Student: The target is a bacterial DUF6471 domain-containing protein, or possibly one domain of it: MSQDWERKVKGMLKAELKRRDVTYQQLAEKLAVIGVSETPENIANKISRGRFSAVFLVQCLEVIGVTNVRLD

The starting binder is a nanobody: QVQLQESGGGLVQAGGSLRLSCAAAGRIGSAIGVGWFRQAPGKEREFVGTMTSIGNGKYYADSVKGRFIISRDNAKNTVYLQMNSLKPEDTAVYYCAALFRDPNPDYVDVYWGQGTQVTVSS

In silico complex, binder last:
Amino acid sequence: MSQDWERKVKGMLKAELKRRDVTYQQLAEKLAVIGVSETPENIANKISRGRFSAVFLVQCLEVIGVTNVRLD
Amino acid sequence: QVQLQESGGGLVQAGGSLRLSCAAAGRIGSAIGVGWFRQAPGKEREFVGTMTSIGNGKYYADSVKGRFIISRDNAKNTVYLQMNSLKPEDTAVYYCAALFRDPNPDYVDVYWGQGTQVTVSS
């Protein structure tokens, strides 16, 4: 049950990163400017598991400029 | 084009204060975040503190909490770092970095200043 939802959340974030051509290294740099300290390796781990917090999701979306998210 | 310029660095005795400024060409109030970083000789650049547009949040590294204060003057398009109770270990080049949305859609990037030297003598 939770694995399907985790895959959905993971897919949403990865799709936005891919659309904007943002690497995990670039994401880490952007997050650092807003005070979120994450290594590219930790980002990769969090995203691959799909169990990151809603706060982390919003922080990522904010720093890459996402204003709308599609659930389809 | 976003350009950032730090100023206000210098030599100060331990226990003293300095105020750094980070001026942006016309857009500092629209930044997603404006952060301060520092790099001491032989060390990697480290986070000092940031001010974000969401919630007007201010966040600081543990090593500077209670001593450094970030503030903003939107009329002057400037973010400040007030550094109090300075210690020799605060000696570093201080950089501001800003996260801006480019007017071209879906483009957000980090912009760095040139840096300003702060030297704290014992």
């Amino acid at each position: 049950m939770s694995q399907d939802w985790e895959r959905k959340v993971k897919g949403m974030l990865k799709a936005e990163l891919k659309r904007r051509d943002v690497t995990y290294q670039q994401l880490a740099e952007k997050l650092a400017v807003i005070g979120v300290s994450e290594t590219p390796e930790n980002i990769a781990n969090k995203i691959s598991r799909g169990r990151f917090s809603a706060v982390f999701l919003v922080q990522c979306l904010e720093v890459i400029g996402v204003t709308n998210v599609r659930l389809d | 084009q976003v350009q950032l310029q730090e100023s206000g660095g210098g030599l100060v005795q331990a226990g003293g204060s300095l105020r750094l400024s980070c001026a942006a060409a016309g857009r500092i109030g629209s930044a997603i975040g404006v952060g301060w970083f520092r790099q001491a000789p032989g060390k990697e650049r480290e986070f000092v503190g940031t001010m974000t547009s969401i919630g007007n949040g201010k966040y600081y590294a543990d090593s500077v909490k209670g001593r450094f204060i970030i503030s903003r003057d939107n009329a002057k398009n400037t973010v400040y770092l007030q550094m109090n109770s300075l210690k020799p270990e605060d000696t570093a080049v201080y950089y501001c970095a800003a996260l801006f949305r480019d007017p071209n859609p879906d483009y957000v990037d980090v912009y760095w200043g040139q840096g300003t030297q702060v030297t704290v003598s014992s």

Where do they meet?

Tutor: Numbering each chain sequentially, the site covers the target's helical residues Arg20, Glu29, Lys30, Ala32, Val33, Ile34, Glu62, Val63 and Ile64, and loop residues Gly35, Gly65, Val66 and Thr67. All three binder CDR loops take part, along with framework residues Phe37, Phe47 and Trp112. Every structure and binding outcome here is a computational estimate, not a measurement.

Student: Taking the starting design as the baseline, what does p.Val108Thr do to the binder?

Tutor: Val108, in CDR3, rests against target Val63 and Ile64, and its backbone hydrogen-bonds to Lys30. The change is predicted to boost binding and enters the baseline. Threonine keeps those contacts and adds hydrogen bonds to Lys30 and the Val63 backbone, probably because it offers a hydroxyl in a valine-like shape. Binder Tyr107 also settles against target Arg20.

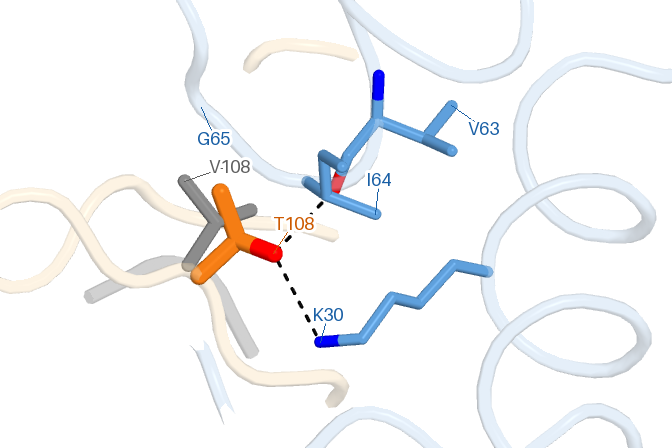
The p.Val108Thr change beside target Lys30, Val63, Ile64 and Gly65, with the old side chain gray, the new one orange and target residues blue. Here and below, any dashes link polar atoms that lie close in one sampled model; the text follows the consensus of the predictions, so the two can differ.

Student: What about p.Ile32Met, in CDR1?

Tutor: Binder Ile32 leans on target Glu62. Methionine is predicted to diminish binding sharply. It reaches target Ile34 too, but binder Phe47, Thr50 and Leu99 shift or lose contacts, suggesting that the longer chain unsettles the fit.

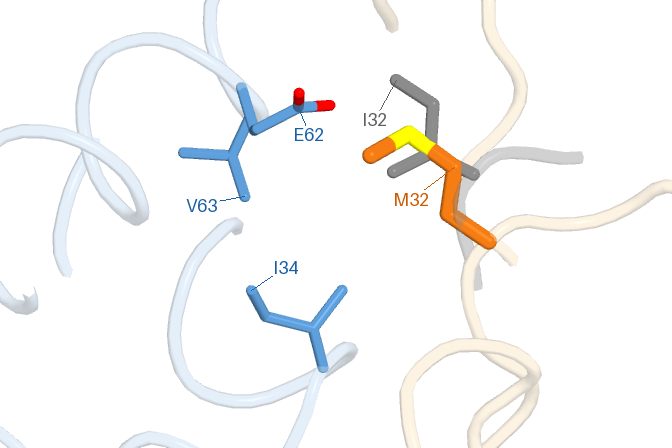
The p.Ile32Met change near target Ile34, Glu62 and Val63.

Student: And p.Ile32Val with p.Val110Ile?

Tutor: Alongside Ile32's contact with target Glu62, this involves CDR3's Val110, which lies against target Glu29, Lys30 and Val33. The pair is predicted to diminish binding. Both replacements keep their partners, but binder Phe37 leaves target Ala32, and binder Trp112 loses its hydrogen bond to Glu29. This variant alone cannot assign the blame.

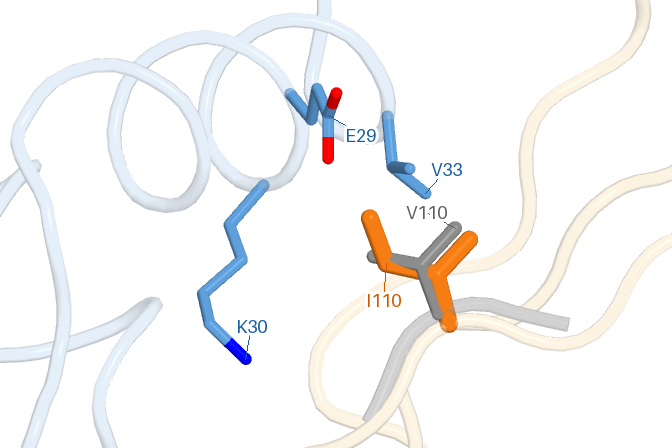
The p.Val110Ile change near target Glu29, Lys30 and Val33.

Student: How do p.Tyr107Arg and p.Asp109Ala fare in CDR3?

Tutor: Tyr107 contacts target Arg20, while Asp109, initially salt-bridged to target Lys30, now only grazes it. Together the changes are predicted to boost binding, so both join Thr108 in the baseline. Arg107 just brushes target Ile64, and Ala109 hardly meets Lys30. The contacts don't explain the gain.

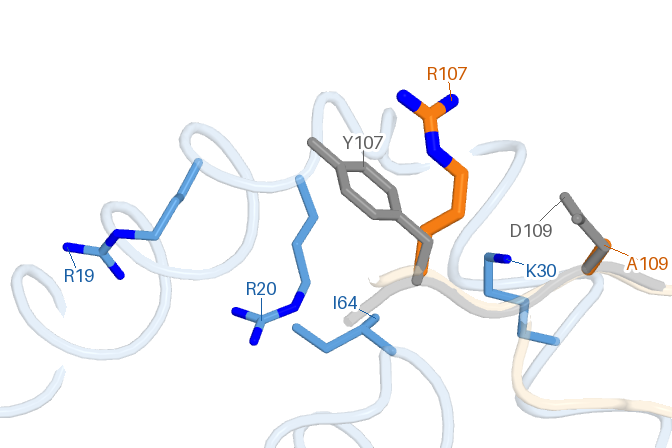
The p.Tyr107Arg and p.Asp109Ala changes with target Arg19, Arg20, Lys30 and Ile64.

Student: Suppose the binder gets p.Gly35Pro and p.Thr108Lys.

Tutor: Its Gly35, in CDR1, skims target Val33, and Thr108 hydrogen-bonds to Lys30 and Val63. This variant is predicted to diminish binding severely, and no reliable bound arrangement emerges. Proline could strain the backbone, or lysine could be repelled by target Lys30.

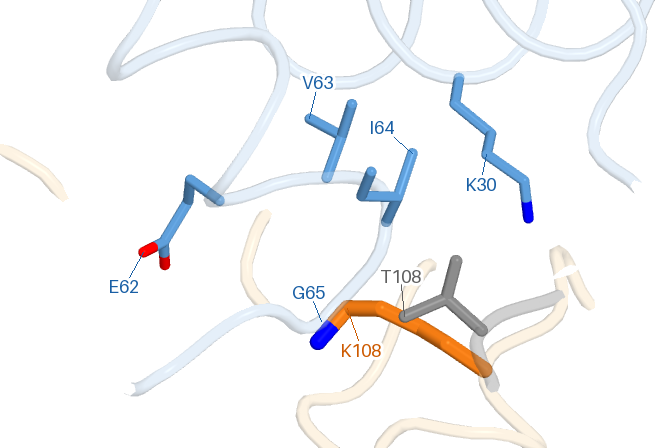
The p.Thr108Lys change near target Lys30, Glu62, Val63, Ile64 and Gly65.

Student: What about p.Gly35Asn alone?

Tutor: Replacing that glycine at the edge of target Val33 is predicted to diminish binding greatly. Asparagine contacts Val33 and hydrogen-bonds to the target's Ala32 backbone, but binder Phe37 loses Val33. A polar group may be crowding a nonpolar contact.

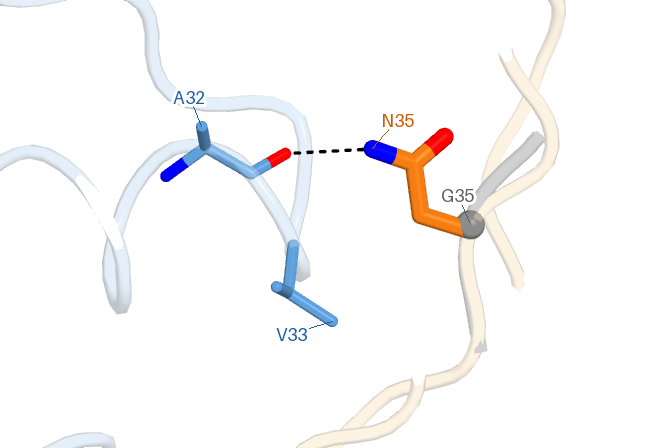
The p.Gly35Asn change beside target Ala32 and Val33.

Student: What happens with p.Ser30Arg and p.Arg101Tyr?

Tutor: Binder Ser30, in CDR1, has no lasting target contact. Arg101, in CDR3, lies against target Gly65 and hydrogen-bonds to its backbone. Predicted binding is essentially unchanged, and the baseline stays. Arg30 finds no steady partner, while Tyr101 covers Gly65 without the hydrogen bond, so that bond may be dispensable.

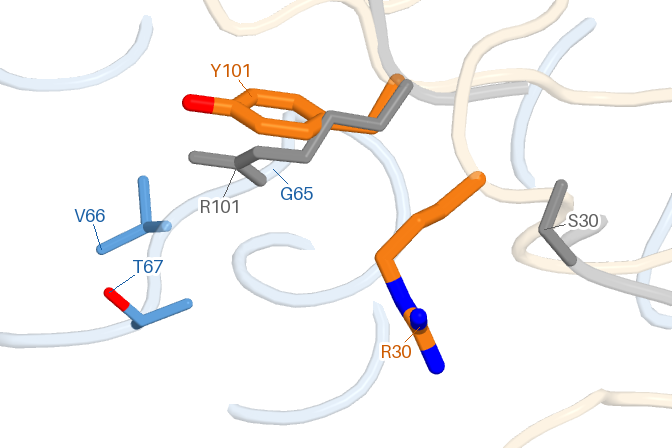
The p.Arg101Tyr and p.Ser30Arg changes with target Gly65, Val66 and Thr67.

Student: And p.Gly33Ala with p.Val110Ile?

Tutor: Binder Gly33, in CDR1, lightly touches target Val33 and Ile34, while Val110 meets Glu29, Lys30 and Val33. The pair is predicted to leave binding about the same, and neither change is kept. Alanine sits more fully against Val33 and Ile34. Ile110 keeps valine's partners, though binder Trp112 again loses its bond to Glu29. This hints that p.Ile32Val caused the earlier decline, unless alanine compensates here.

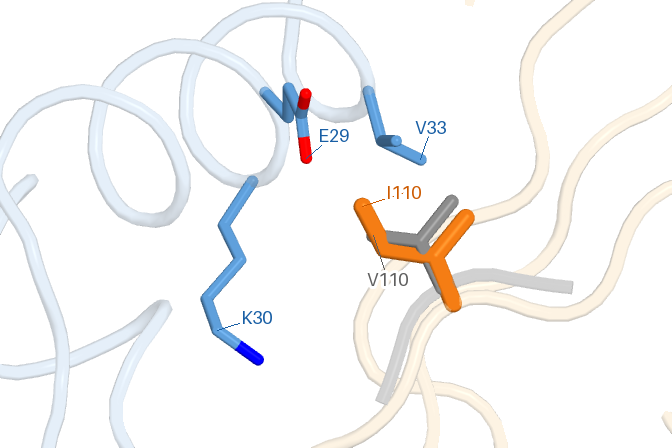
The p.Val110Ile change with target Glu29, Lys30 and Val33.

Student: In CDR2, what does p.Thr50Ile do?

Tutor: Thr50 hydrogen-bonds to the target's Val33 backbone and contacts Ile34. Isoleucine is predicted to diminish binding. It touches both residues but cannot make the hydrogen bond, and binder Phe47 loses target Gly35. The hydroxyl seems worth more than extra nonpolar surface.

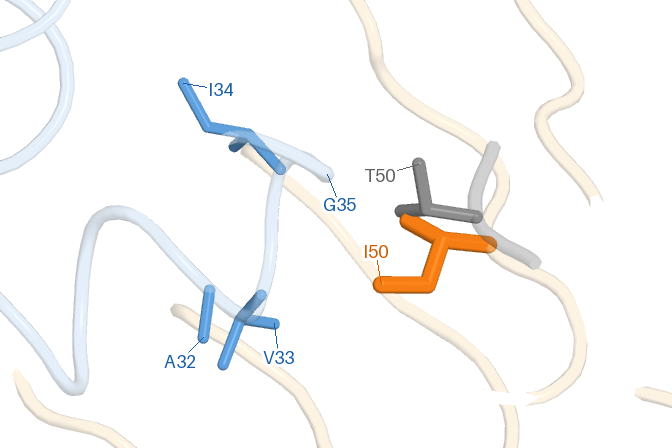
The p.Thr50Ile change near target Ala32, Val33, Ile34 and Gly35.

Student: How about p.Arg101Leu with p.Arg107Pro?

Tutor: Arg101 bonds to target Gly65, and Arg107 brushes target Ile64. These changes are predicted to diminish binding substantially. Leu101 scarcely reaches Gly65, although Pro107 meets target Arg20 and binder Asp106 gains a salt bridge with target Lys30. Lost coverage of Gly65 or a reshaped CDR3 could be responsible.

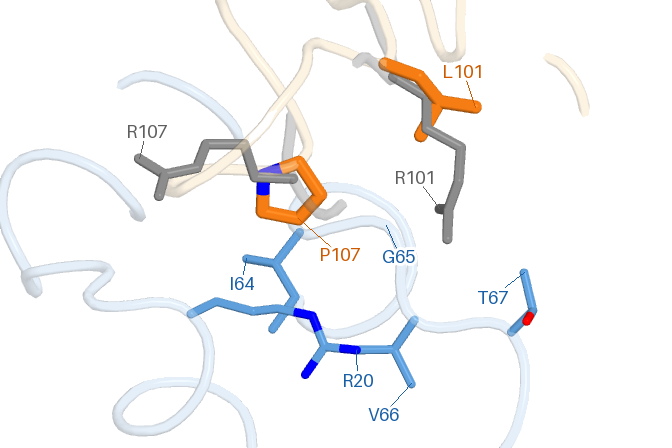
The p.Arg107Pro and p.Arg101Leu changes with target Arg20, Ile64, Gly65, Val66 and Thr67.

Student: What about p.Leu99Ile with p.Thr108Trp?

Tutor: Leu99, in CDR3, nestles against target Lys30, Val33 and Val63, near Thr108's hydrogen bonds. The combination is predicted to diminish binding markedly. Ile99 keeps leucine's partners. Trp108 spreads across target Glu62 to Gly65 but lacks threonine's added bonds, and binder Arg101 abandons Gly65 for a salt bridge with Glu62. The ring may be too bulky, though its effect isn't isolated.

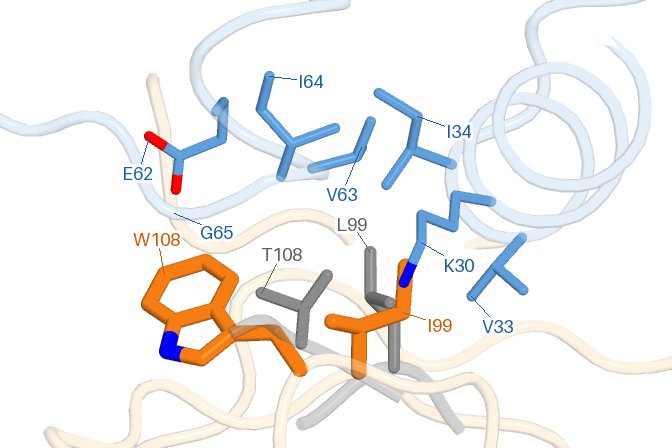
The p.Thr108Trp and p.Leu99Ile changes among target Lys30, Val33, Ile34, Glu62, Val63, Ile64 and Gly65.

Student: And p.Ala97Leu with p.Ala109Glu?

Tutor: These CDR3 alanines only graze target Val33 and Lys30, respectively. Changing both is predicted to diminish binding. Leu97 makes fuller contact with Val33, while Glu109 forms no salt bridge with Lys30. The contacts give no clear reason for the decline.

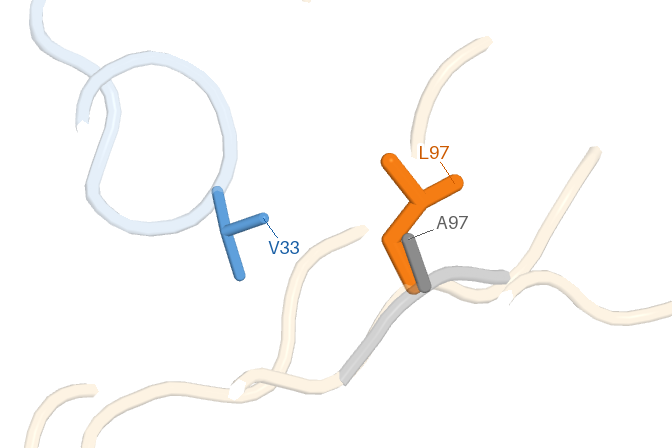
The p.Ala97Leu change beside target Val33.

Student: What does p.Gly35Leu do?

Tutor: At the binder glycine that skims target Val33, leucine is predicted to diminish binding, though less than asparagine. It contacts Val33, but binder Phe37 loses target Ala32 and Val33, and binder Phe47 loses target Gly35. Glycine probably leaves room for these rings to approach.

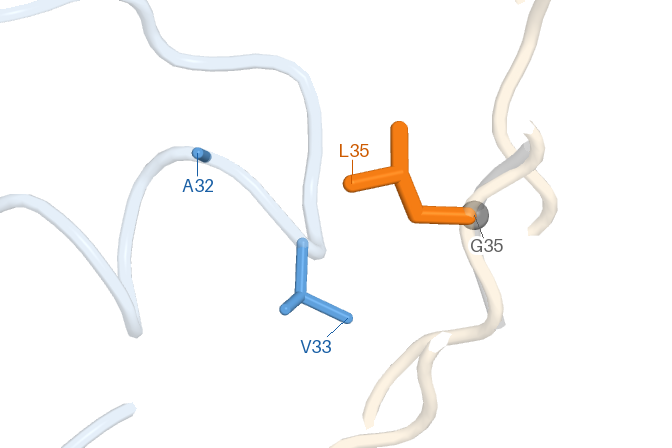
The p.Gly35Leu change near target Ala32 and Val33.

Student: How does p.Thr50Trp with p.Ala97Asn fare?

Tutor: Thr50 bonds to the target's Val33 backbone, and Ala97 lightly touches the same residue. The variant is predicted to diminish binding heavily. Trp50 covers Val33 and Ile34 and hydrogen-bonds to target Glu62 instead, while Asn97 stays marginal. Binder Thr52 loses Ile34, and Leu99 loses Lys30 and Val33. Tryptophan may wedge the surfaces apart, but asparagine could contribute.

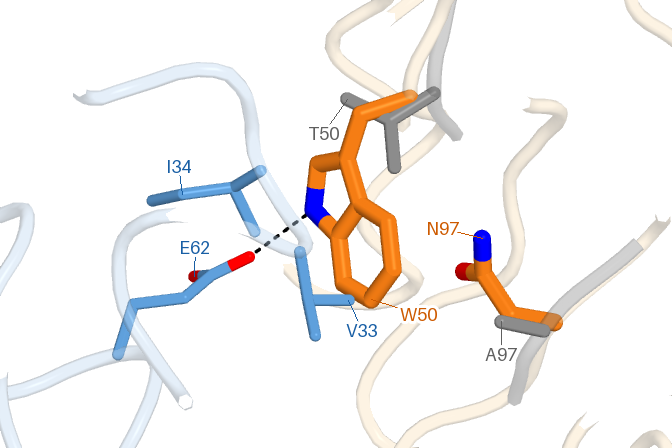
The p.Thr50Trp and p.Ala97Asn changes near target Val33, Ile34 and Glu62, with the old binder overlaid on the new pose.

Student: What about p.Thr108Asn with p.Val110Tyr?

Tutor: Thr108 bonds to target Lys30 and Val63, while Val110 rests on Glu29, Lys30 and Val33. Swapping both is predicted to diminish binding steeply. Asn108 holds no stable contact, and Tyr110 loses Glu29, which forms a salt bridge with binder Arg45. Binder Phe47, Thr50 and Leu99 also shift or lose contacts, so either change may have displaced the nanobody.

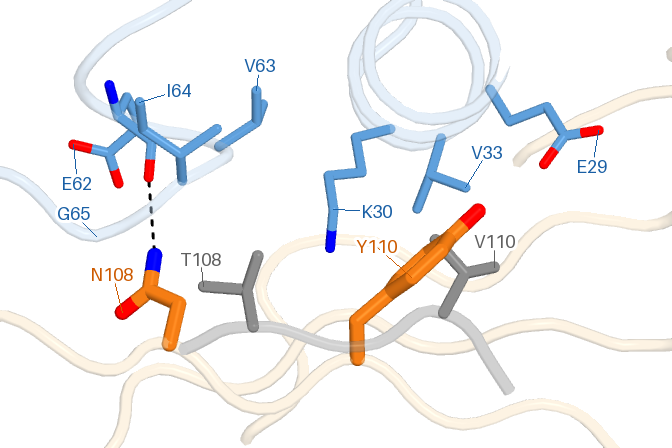
The p.Thr108Asn and p.Val110Tyr changes with target Glu29, Lys30, Val33, Glu62, Val63, Ile64 and Gly65.

Student: And p.Ile32Arg?

Tutor: Isoleucine presents a nonpolar surface to target Glu62. Arginine is predicted to diminish binding by a wide margin, despite forming a salt bridge with it. An exposed charge pair may not repay the loss of isoleucine's compact fit, which would agree with the methionine and valine variants.

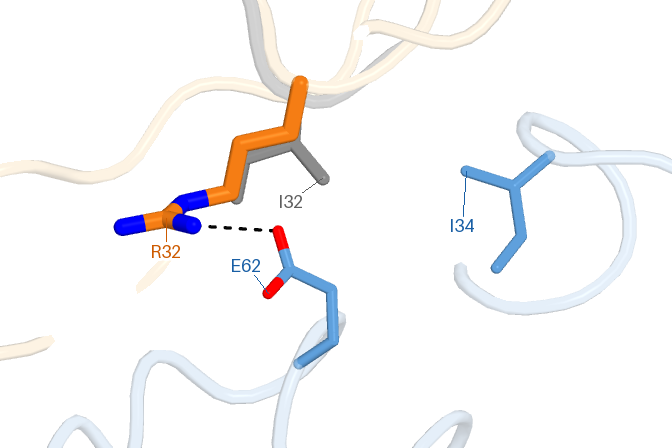
The p.Ile32Arg change near target Ile34 and Glu62.

Student: What do p.Gly33Leu and p.Thr52Leu do?

Tutor: Binder Gly33 brushes target Val33 and Ile34, and Thr52, in CDR2, rests on Ile34. The pair is predicted to diminish binding drastically. Both leucines contact Ile34, and Leu33 also reaches target Glu62 and Val63. New polar contacts appear elsewhere, but binder Ile32, Thr108 and Val110 lose their packing against Glu62, Val63 and Glu29, respectively. Crowding is a plausible cause.

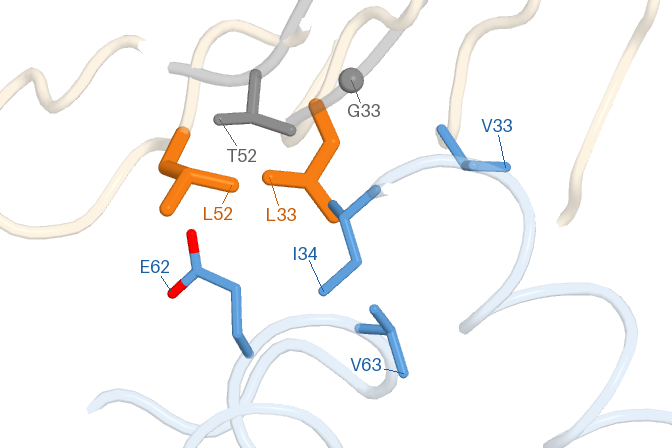
The p.Gly33Leu and p.Thr52Leu changes near target Val33, Ile34, Glu62 and Val63.

Student: Which design comes out best?

Tutor: The one carrying p.Val108Thr, p.Tyr107Arg and p.Asp109Ala. It is predicted to boost binding greatly over the start, with a moderately confident interface. Its sequence is: QVQLQESGGGLVQAGGSLRLSCAAAGRIGSAIGVGWFRQAPGKEREFVGTMTSIGNGKYYADSVKGRFIISRDNAKNTVYLQMNSLKPEDTAVYYCAALFRDPNPDRTAVYWGQGTQVTVSS

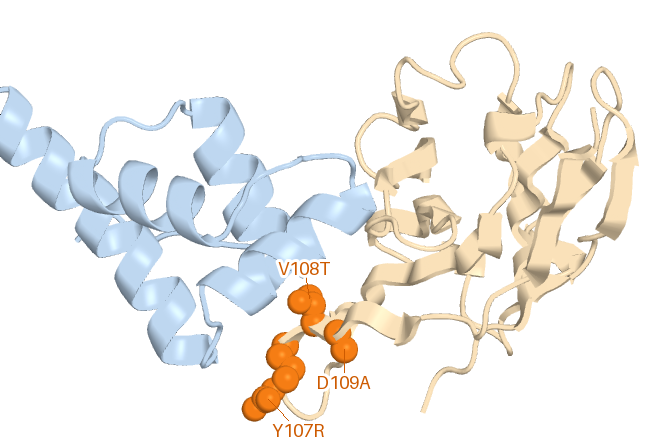
The whole final complex, with the target pale blue, the binder pale orange and the side chains that differ from the start as orange spheres.

Student: So what does this target want from a binder?

Tutor: The predictions favor close nonpolar packing around target Val33, Ile34 and Val63, with well-placed small hydroxyls. On the binder, that means threonine at 108, bonding to target Lys30 and the Val63 backbone, and threonine at 50, bonding to the Val33 backbone. Ile32, Thr52, Leu99 and Val110 supply compact packing, supported by framework Phe37, Phe47 and Trp112. Position 101 appears to need a side chain that covers target Gly65, such as arginine or tyrosine. Arg107 and Ala109 are favored as a pair, for unclear reasons.

The predictions also favor keeping binder position 35 as glycine and positions 33 and 97 small. They argue against bulky replacements at 50 or 108, long flexible chains at 32, and new salt bridges or hydrogen bonds that come at the cost of the existing fit.